The surface this binder covers is mostly helical, with exposed leucine and isoleucine side chains, histidines toward one side and charged residues around the edges. It belongs to component IIA of a PTS family lactose-N,N'-diacetylchitobiose-beta-glucoside (Lac) porter from Carnobacterium. The binder is a 90-residue minibinder that lays two helices against it. Nothing here is measured in a lab: the structures and all changes in binding come from computation.

Target sequence: MRDERTLNLTEQALKIILHAGDGKLLTTEALKHLENGESMQAEKKLDQAQESLRIARGTQMDVIQMETNGQKVPHLHLFAHAQDILMTATSEWTMATHIAVLVNKEDT

Starting binder sequence: MSDDDEKEEDEEEIEILEDQIEILRFALKKVRKLRRKKEIAKEKSDDEEQKEAYKRKIKTLRDLKDAIKDLLEEIKEELEEAEEEIKELQ

Modelled complex:
């Protein structure tokens, strides 16, 4: 029978993935707005993506805080995958913000 | 490192891999259930912005289902390798 800590880590991993996934998809939507010259809508989508990523990072920090407080955090492939997705989503969002700046500079 | 030490390490690895498989199967079941729940909620929604939010979660859950299946296959291969190593030590 799986212990409660492993079940909790599984739930935290799913939460990270769902919010990071929102971040990825909202970032893609923002880039599509930029392609269409819709800078205000792109900015709105990037703000929404940033909030989703903030929640995902906060969830990740909750797990890290457990380890810092001396609790053993088991190695879980799903949590490692969640961290990879969050890193990828953050990188995509960051690049999209730079693209938005470049596009807006072109229009100025 | 002796053969007995190597066998003990392989048996510990097998237990870890089997635990990981069980956890991922449980996670896969939860992901499928959650996806179905979000699809039902999407169909009931009259708000277009809310429908788009459900679509994002559904896509993420479908991609996660595929990722869990890939992880399961990879871990099963690692399990087979560890089991073969024990047989070669016997």
């Amino acid at each position: 029978m799986r212990d409660e800590r492993t079940l909790n880590l599984t739930e935290q991993a799913l939460k990270i993935i769902l919010h990071a996934g929102d971040g990825k998809l909202l970032t893609t939507e923002a880039l599509k707005h930029l392609e269409n010259g819709e800078s205000m809508q792109a900015e709105k989508k990037l703000d929404q993506a940033q909030e989703s990523l903030r929640i995902a990072r906060g969830t990740q920090m909750d797990v890290i805080q457990m380890e810092t407080n001396g609790q053993k955090v088991p190695h879980l492939h799903l949590f490692a995958h969640a961290q990879d997705i969050l890193m990828t989503a953050t990188s995509e969002w960051t690049m999209a913000t730079h693209i938005a700046v470049l596009v807006n500079k072109e229009d100025t | 490192m002796s053969d007995d030490d190597e066998k003990e390490e392989d048996e510990e690895e097998i237990e870890i891999l089997e635990d990981q498989i069980e956890i991922l199967r449980f996670a896969l079941k939860k992901v499928r259930k959650l996806r179905r729940k979000k699809e039902i909620a999407k169909e009931k929604s009259d708000d277009e912005e809310q429908k788009e939010a459900y679509k994002r979660k559904i896509k993420t859950l479908r991609d996660l289902k595929d990722a869990i299946k890939d992880l399961l296959e990879e871990i099963k291969e690692e399990l087979e390798e560890a089991e073969e190593e024990i047989k070669e030590l016997q």

Each mutant makes one swap in the binder and is compared with the reference, the best design up to that point. The starting binder is the first reference.

Binder K30, on the first helix, forms a salt bridge with target E11. What happens when K30R changes the positive group that makes it?

Prediction: Binding is improved in the model, and this mutant becomes the reference. R30 keeps the bridge to E11. Arginine's flat guanidinium group can offer paired hydrogen bonds to a carboxylate, which may make it the better partner.

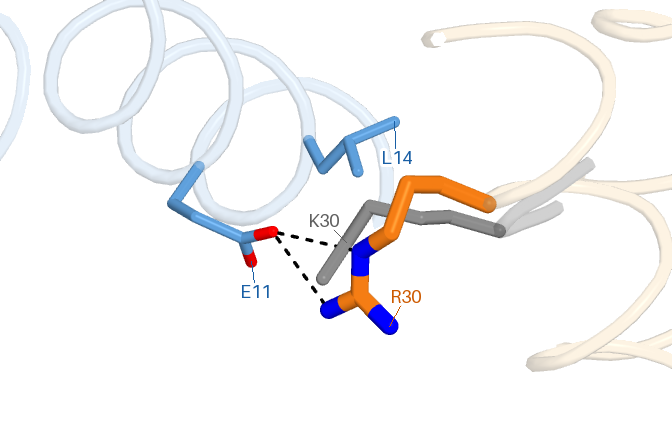
K30R beside target E11 and L14, with the old side chain in gray, the new one in orange and target residues in blue. Here and below, any dashes link polar atoms that lie close in one sampled model; the text counts only contacts that most of the models share.

On the second helix, binder L64 rests against target I17 and L78. How does its isomer fare in L64I?

Prediction: The mutant is expected to bind far more weakly. I64 still meets I17 and L78 and adds target H81, while binder V31 settles against target L14. These contacts do not explain the loss, though isoleucine's branch close to the backbone may fit less comfortably.

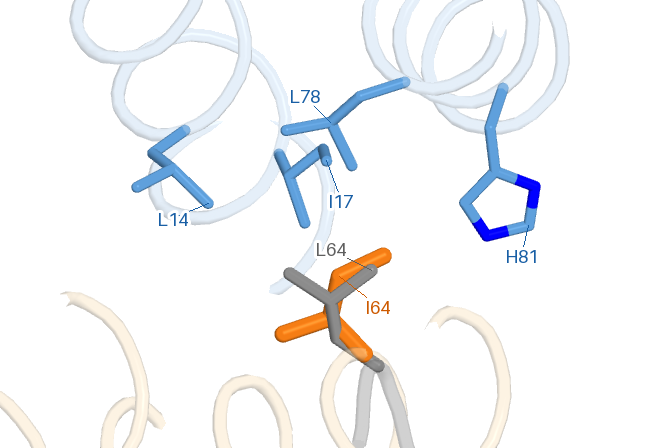
L64I with target L14, I17, L78 and H81.

Binder R30 pairs with target E11. What does an uncharged aromatic ring do there, in R30F?

Prediction: Computed binding is sharply reduced. F30 lies against target L14, and the salt bridge is gone. Binder I75 gains contact with target H77, while binder I68 loses target L78. A nonpolar contact apparently cannot replace the charge pair.

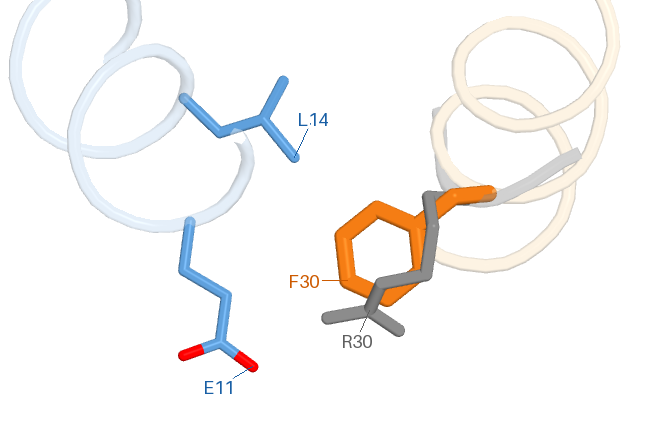
R30F with target E11 and L14.

Binder V31, on the first helix, only grazes target L14. What follows when V31L lengthens it?

Prediction: Modelled binding is greatly reduced, and the binder can no longer be placed reliably on the target. There are no trustworthy new contacts to read, but leucine may need more room than this spot allows.

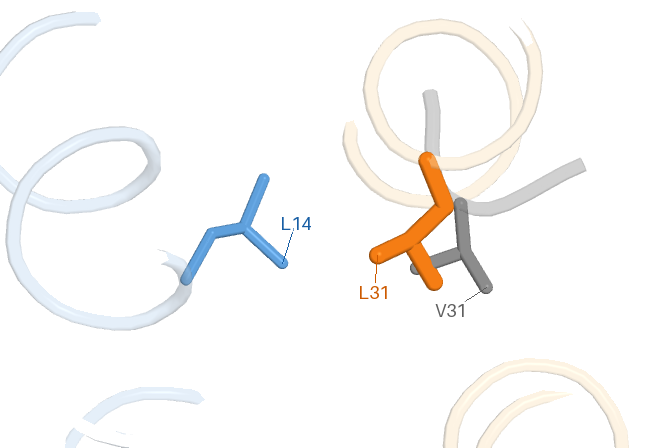
V31L beside target L14.

Binder L61, on the second helix, meets target L18. How does the larger side chain of L61Y change things?

Prediction: This mutant is predicted to bind much more weakly, and its position on the target is uncertain. A rigid ring tipped with a hydroxyl is plausibly a poor match for a snug leucine-to-leucine contact.

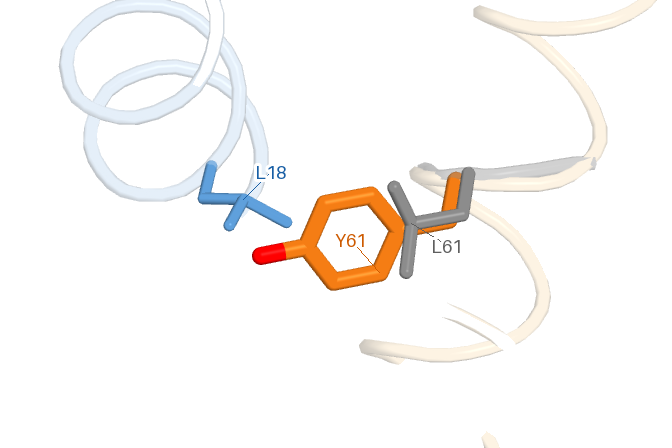
L61Y overlaid on the reference's pose, with target L18.

Binder R56, on the second helix, lies along target L25 and L26 and forms a salt bridge with E29, close to the like charge of target K45. What comes of making it short and nonpolar with R56V?

Prediction: Predicted binding is heavily reduced, with no dependable arrangement of the complex. Valine escapes any repulsion from K45, but it probably gives up too much in reach and in pairing with E29.

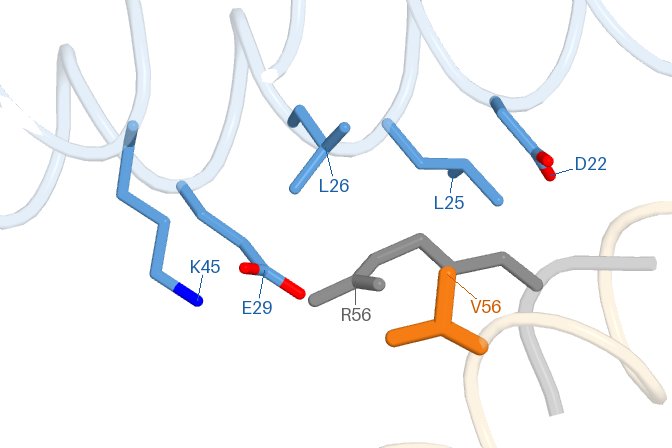
R56V with target D22, L25, L26, E29 and K45.

R56K keeps a long, positive side chain where arginine meets target L25, L26 and E29. What is the effect?

Prediction: Again the computed binding is far weaker and the placement unreliable. Charge alone seems insufficient. Arginine's extra reach and broad tip may be what let it cover the leucines and meet E29 together.

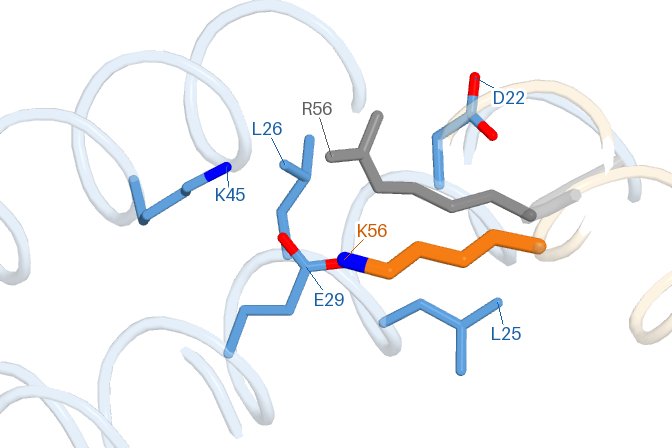
R56K overlaid on the reference's pose, with target D22, L25, L26, E29 and K45.

Binder L34, on the first helix, makes no consistent contact with the target. How does the smaller L34V compare?

Prediction: Predicted binding is essentially unchanged, so the reference keeps L34. V34 just brushes target L14. The position appears to tolerate a somewhat smaller hydrophobic residue.

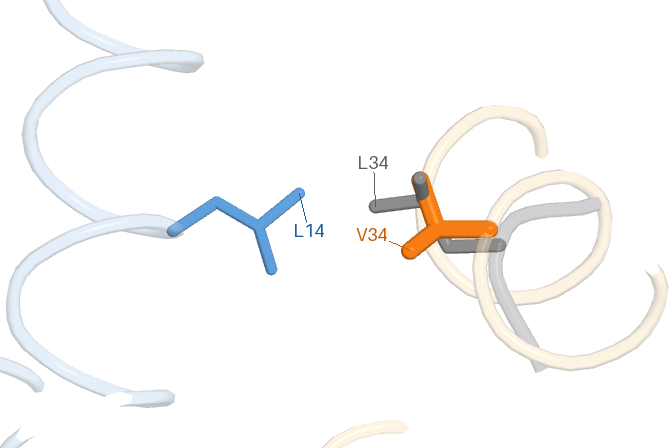
L34V beside target L14.

Binder A67, on the second helix, sets its methyl group against target H81. What happens when A67G removes that group?

Prediction: The mutant is expected to bind more weakly. G67 has no lasting contact with the target. Losing the touch on H81 is a likely cost, and glycine may also loosen the helix.

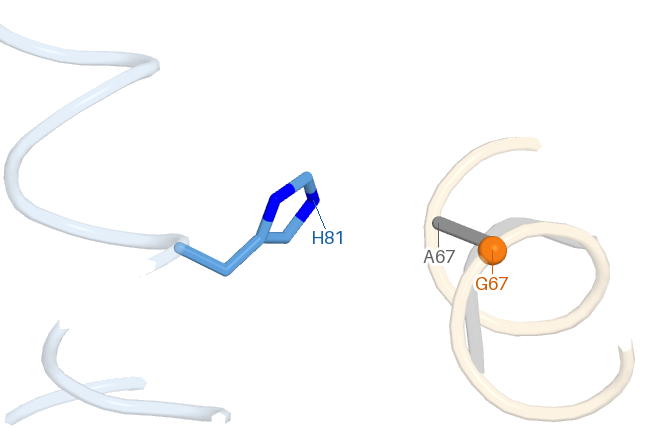
A67G beside target H81.

L64D puts a negative charge where binder L64 meets target I17 and L78. How does the interface respond?

Prediction: Binding is strongly reduced in the model, which finds no convincing way to seat the binder. Burying a carboxylate among hydrocarbon side chains is probably costly. Since isoleucine also fares poorly, this position seems sensitive to shape as well as polarity.

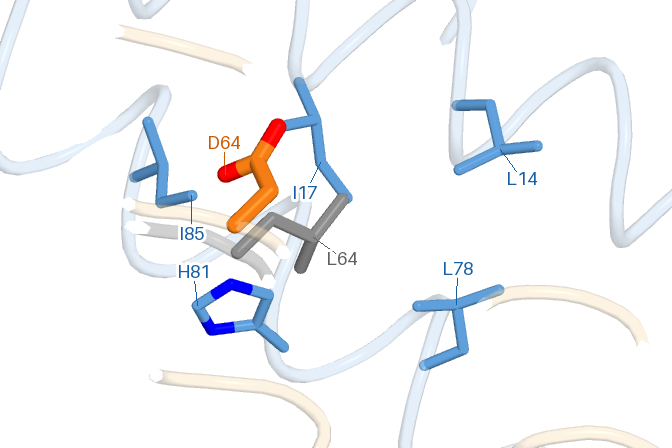
L64D with target L14, I17, L78, H81 and I85.

Binder Q20, on the first helix, leans against target H77 and hydrogen-bonds to it. What does Q20E do by turning the amide into a carboxylate?

Prediction: Computed binding stays about level, and Q20 is retained. E20 keeps both interactions with H77, although binder K57 loses contact with target L18. The two side chains have similar shapes and both accept hydrogen bonds, which may be all H77 needs.

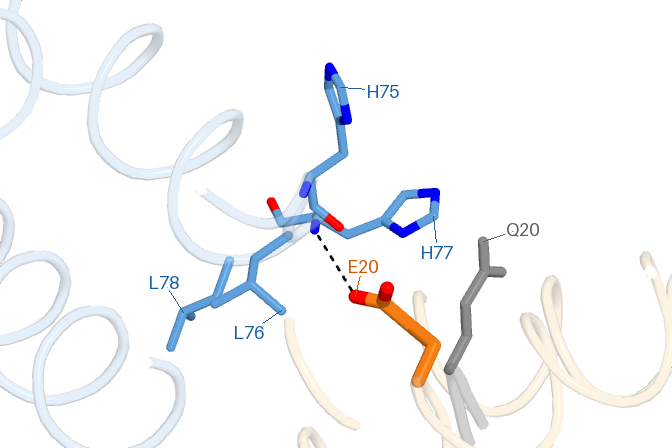
Q20E with target H75, L76, H77 and L78.

Binder R56 spans target L25 and L26 and pairs with E29. Where does the aromatic swap R56Y lead?

Prediction: The mutant is predicted to bind far more weakly, with its docking left in doubt. Tyrosine offers a broad surface but no positive charge. Taken with valine and lysine, this suggests the site needs arginine's combination of shape and charge.

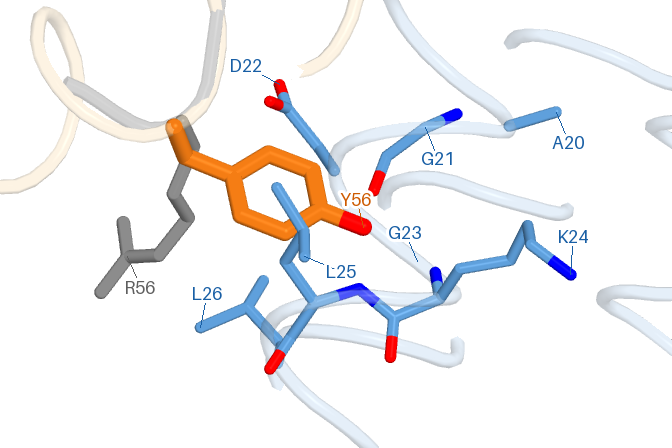
R56Y overlaid on the reference's pose, with target residues A20 through L26.

Binder I23, on the first helix, sits against target T6. What results from trimming it with I23A?

Prediction: The mutant is predicted to bind more tightly and becomes the reference, now carrying R30 and A23. The alanine only skims target R2 and L76, while binder I75 gains contact with target H77. Less bulk may let the helices settle better, and alanine also favors helix formation.

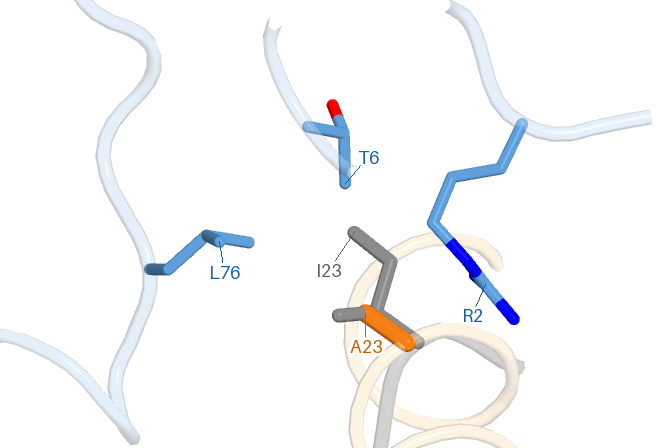
I23A with target R2, T6 and L76.

With A23 in place, binder R30 still bridges to target E11. How does R30F behave in this setting?

Prediction: Modelled binding is again much reduced. F30 meets target L14 as before and leaves E11 without its partner. Seeing this in both backgrounds strengthens the case for a positive charge here.

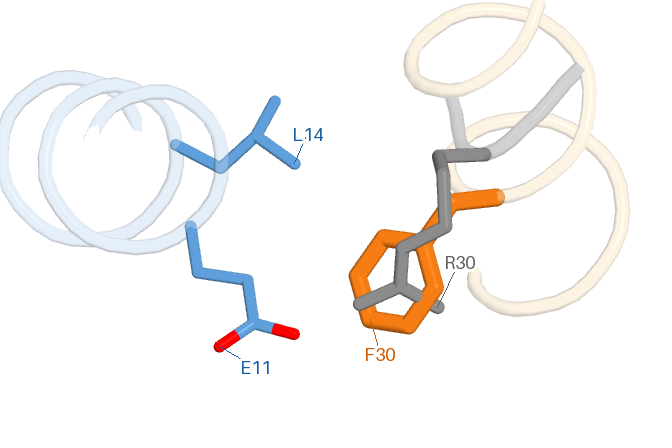
R30F in the A23 background, with target E11 and L14.

Binder L61 rests on target L18. What changes when L61I moves the side chain's branch point?

Prediction: Predicted binding is reduced by a wide margin, although I61 still touches L18. Binder L24, L34 and R56 gain contacts with target L78, L18 and D22 respectively, the last a salt bridge. Binder K57, T60 and I68 lose theirs with target L18, I17 and L78. This reshuffling, together with the tyrosine result, suggests that leucine's shape helps seat the whole helix.

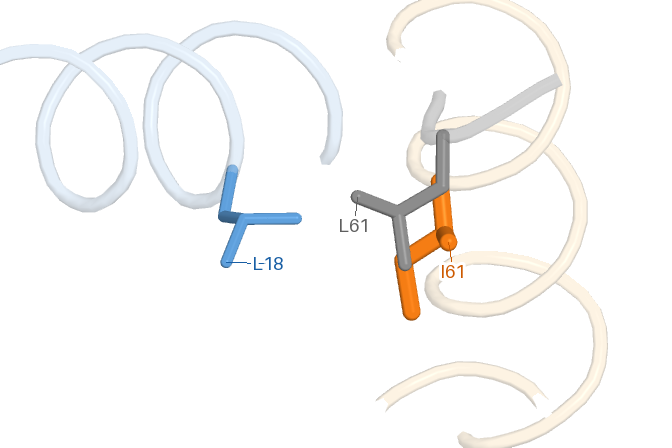
L61I beside target L18.

Binder F26, on the first helix, covers target L7 and T10. What does a small acidic residue do there, in F26D?

Prediction: Expected binding is about the same, and the reference stands. D26 makes no regular contact with the target, and binder I75 loses target H77. The ring apparently contributes less than its contacts imply.

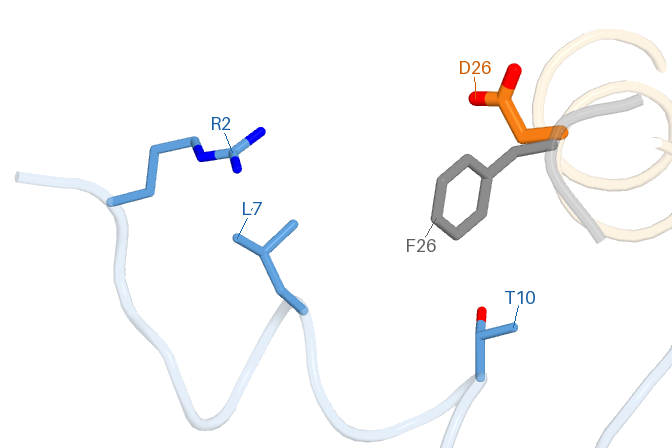
F26D with target R2, L7 and T10.

F26I replaces the same ring, lying over target L7 and T10, with a branched hydrocarbon. How does that compare?

Prediction: There is little change in computed binding, so F26 stays. I26 touches L7 only lightly, and binder R30 picks up target L14. With both aspartate and isoleucine tolerated, this looks like a permissive edge of the interface.

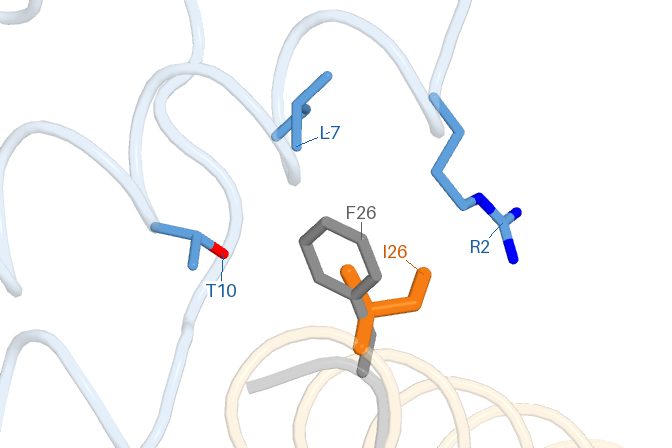
F26I with target R2, L7 and T10.

In the current reference, binder L34 makes glancing contact with target L14. What happens when L34G removes the side chain?

Prediction: The mutant is expected to bind much more weakly. G34 has no persistent target contact, binder Q20 no longer lies against target H77, and binder K57 loses target L18. Since valine is tolerated in an earlier background, a hydrophobic side chain here may mainly support the binder's own structure, which flexible glycine would unsettle.

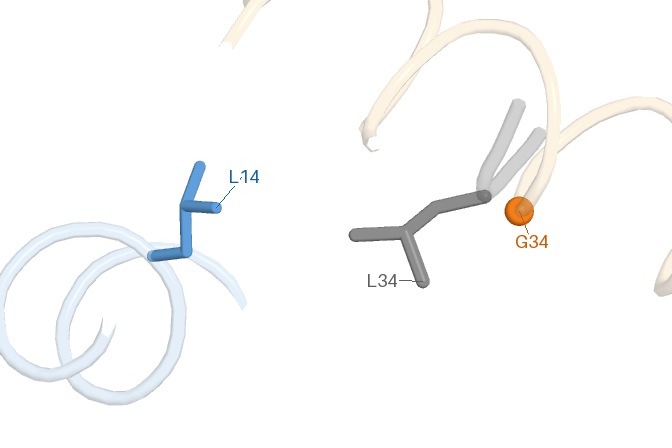
L34G beside target L14.

Binder A67 touches target H81. What is the effect of placing a large indole ring there with A67W?

Prediction: Predicted binding is improved, and the mutant becomes the reference. W67 reaches target H77 and L78 as well as H81, while binder I68 and I75 lose their contacts with L78 and H77 respectively. The indole seems to cover this patch well enough to outweigh those losses. Tryptophan beats alanine and alanine beats glycine, consistent with a site that has room to fill.

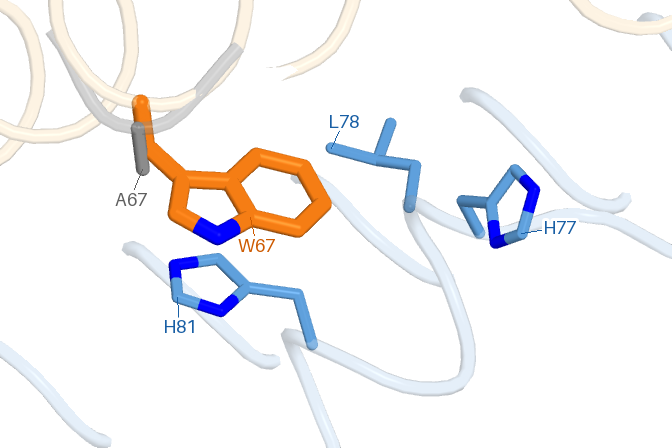
A67W with target H77, L78 and H81.

The best design overall carries K30R, I23A and A67W. It is predicted to bind far more tightly than the starting binder, and its interface is modelled with confidence.

Final binder sequence: MSDDDEKEEDEEEIEILEDQIEALRFALKRVRKLRRKKEIAKEKSDDEEQKEAYKRKIKTLRDLKDWIKDLLEEIKEELEEAEEEIKELQ

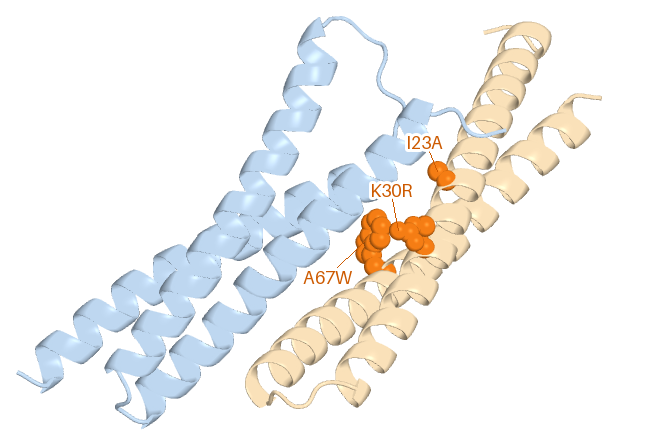
The whole final complex, with the target in pale blue, the binder in pale orange and the side chains that differ from the start as orange spheres.

For this target, the predictions favor a closely fitted hydrophobic center. Leucine is preferred at binder 61, against target L18, and at binder 64, against target I17 and L78. Even isoleucine is costly at either position, as are tyrosine at 61 and aspartate at 64. Beside this center, the patch formed by target H77, L78 and H81 favors a large aromatic residue, tryptophan, at binder 67.

The preferred charged anchors are arginines: binder R30 opposite target E11, and binder R56 across target L25 and L26 to E29. Lysine is a poorer substitute at both, especially at 56, and every uncharged replacement tried is strongly disfavored. Binder E22 and K57 also form salt bridges, with target R2 and D22 respectively, but no swap tests their worth.

On the first helix, the predictions favor small alanine at 23, valine over leucine at 31, and a hydrophobic residue such as leucine or valine at 34. Position 20 accepts glutamine or glutamate beside target H77, and position 26 tolerates quite different side chains. Glycine is best avoided at 34 and 67, as is judging a swap only by the contacts it adds, since the fit of each side chain appears to matter more.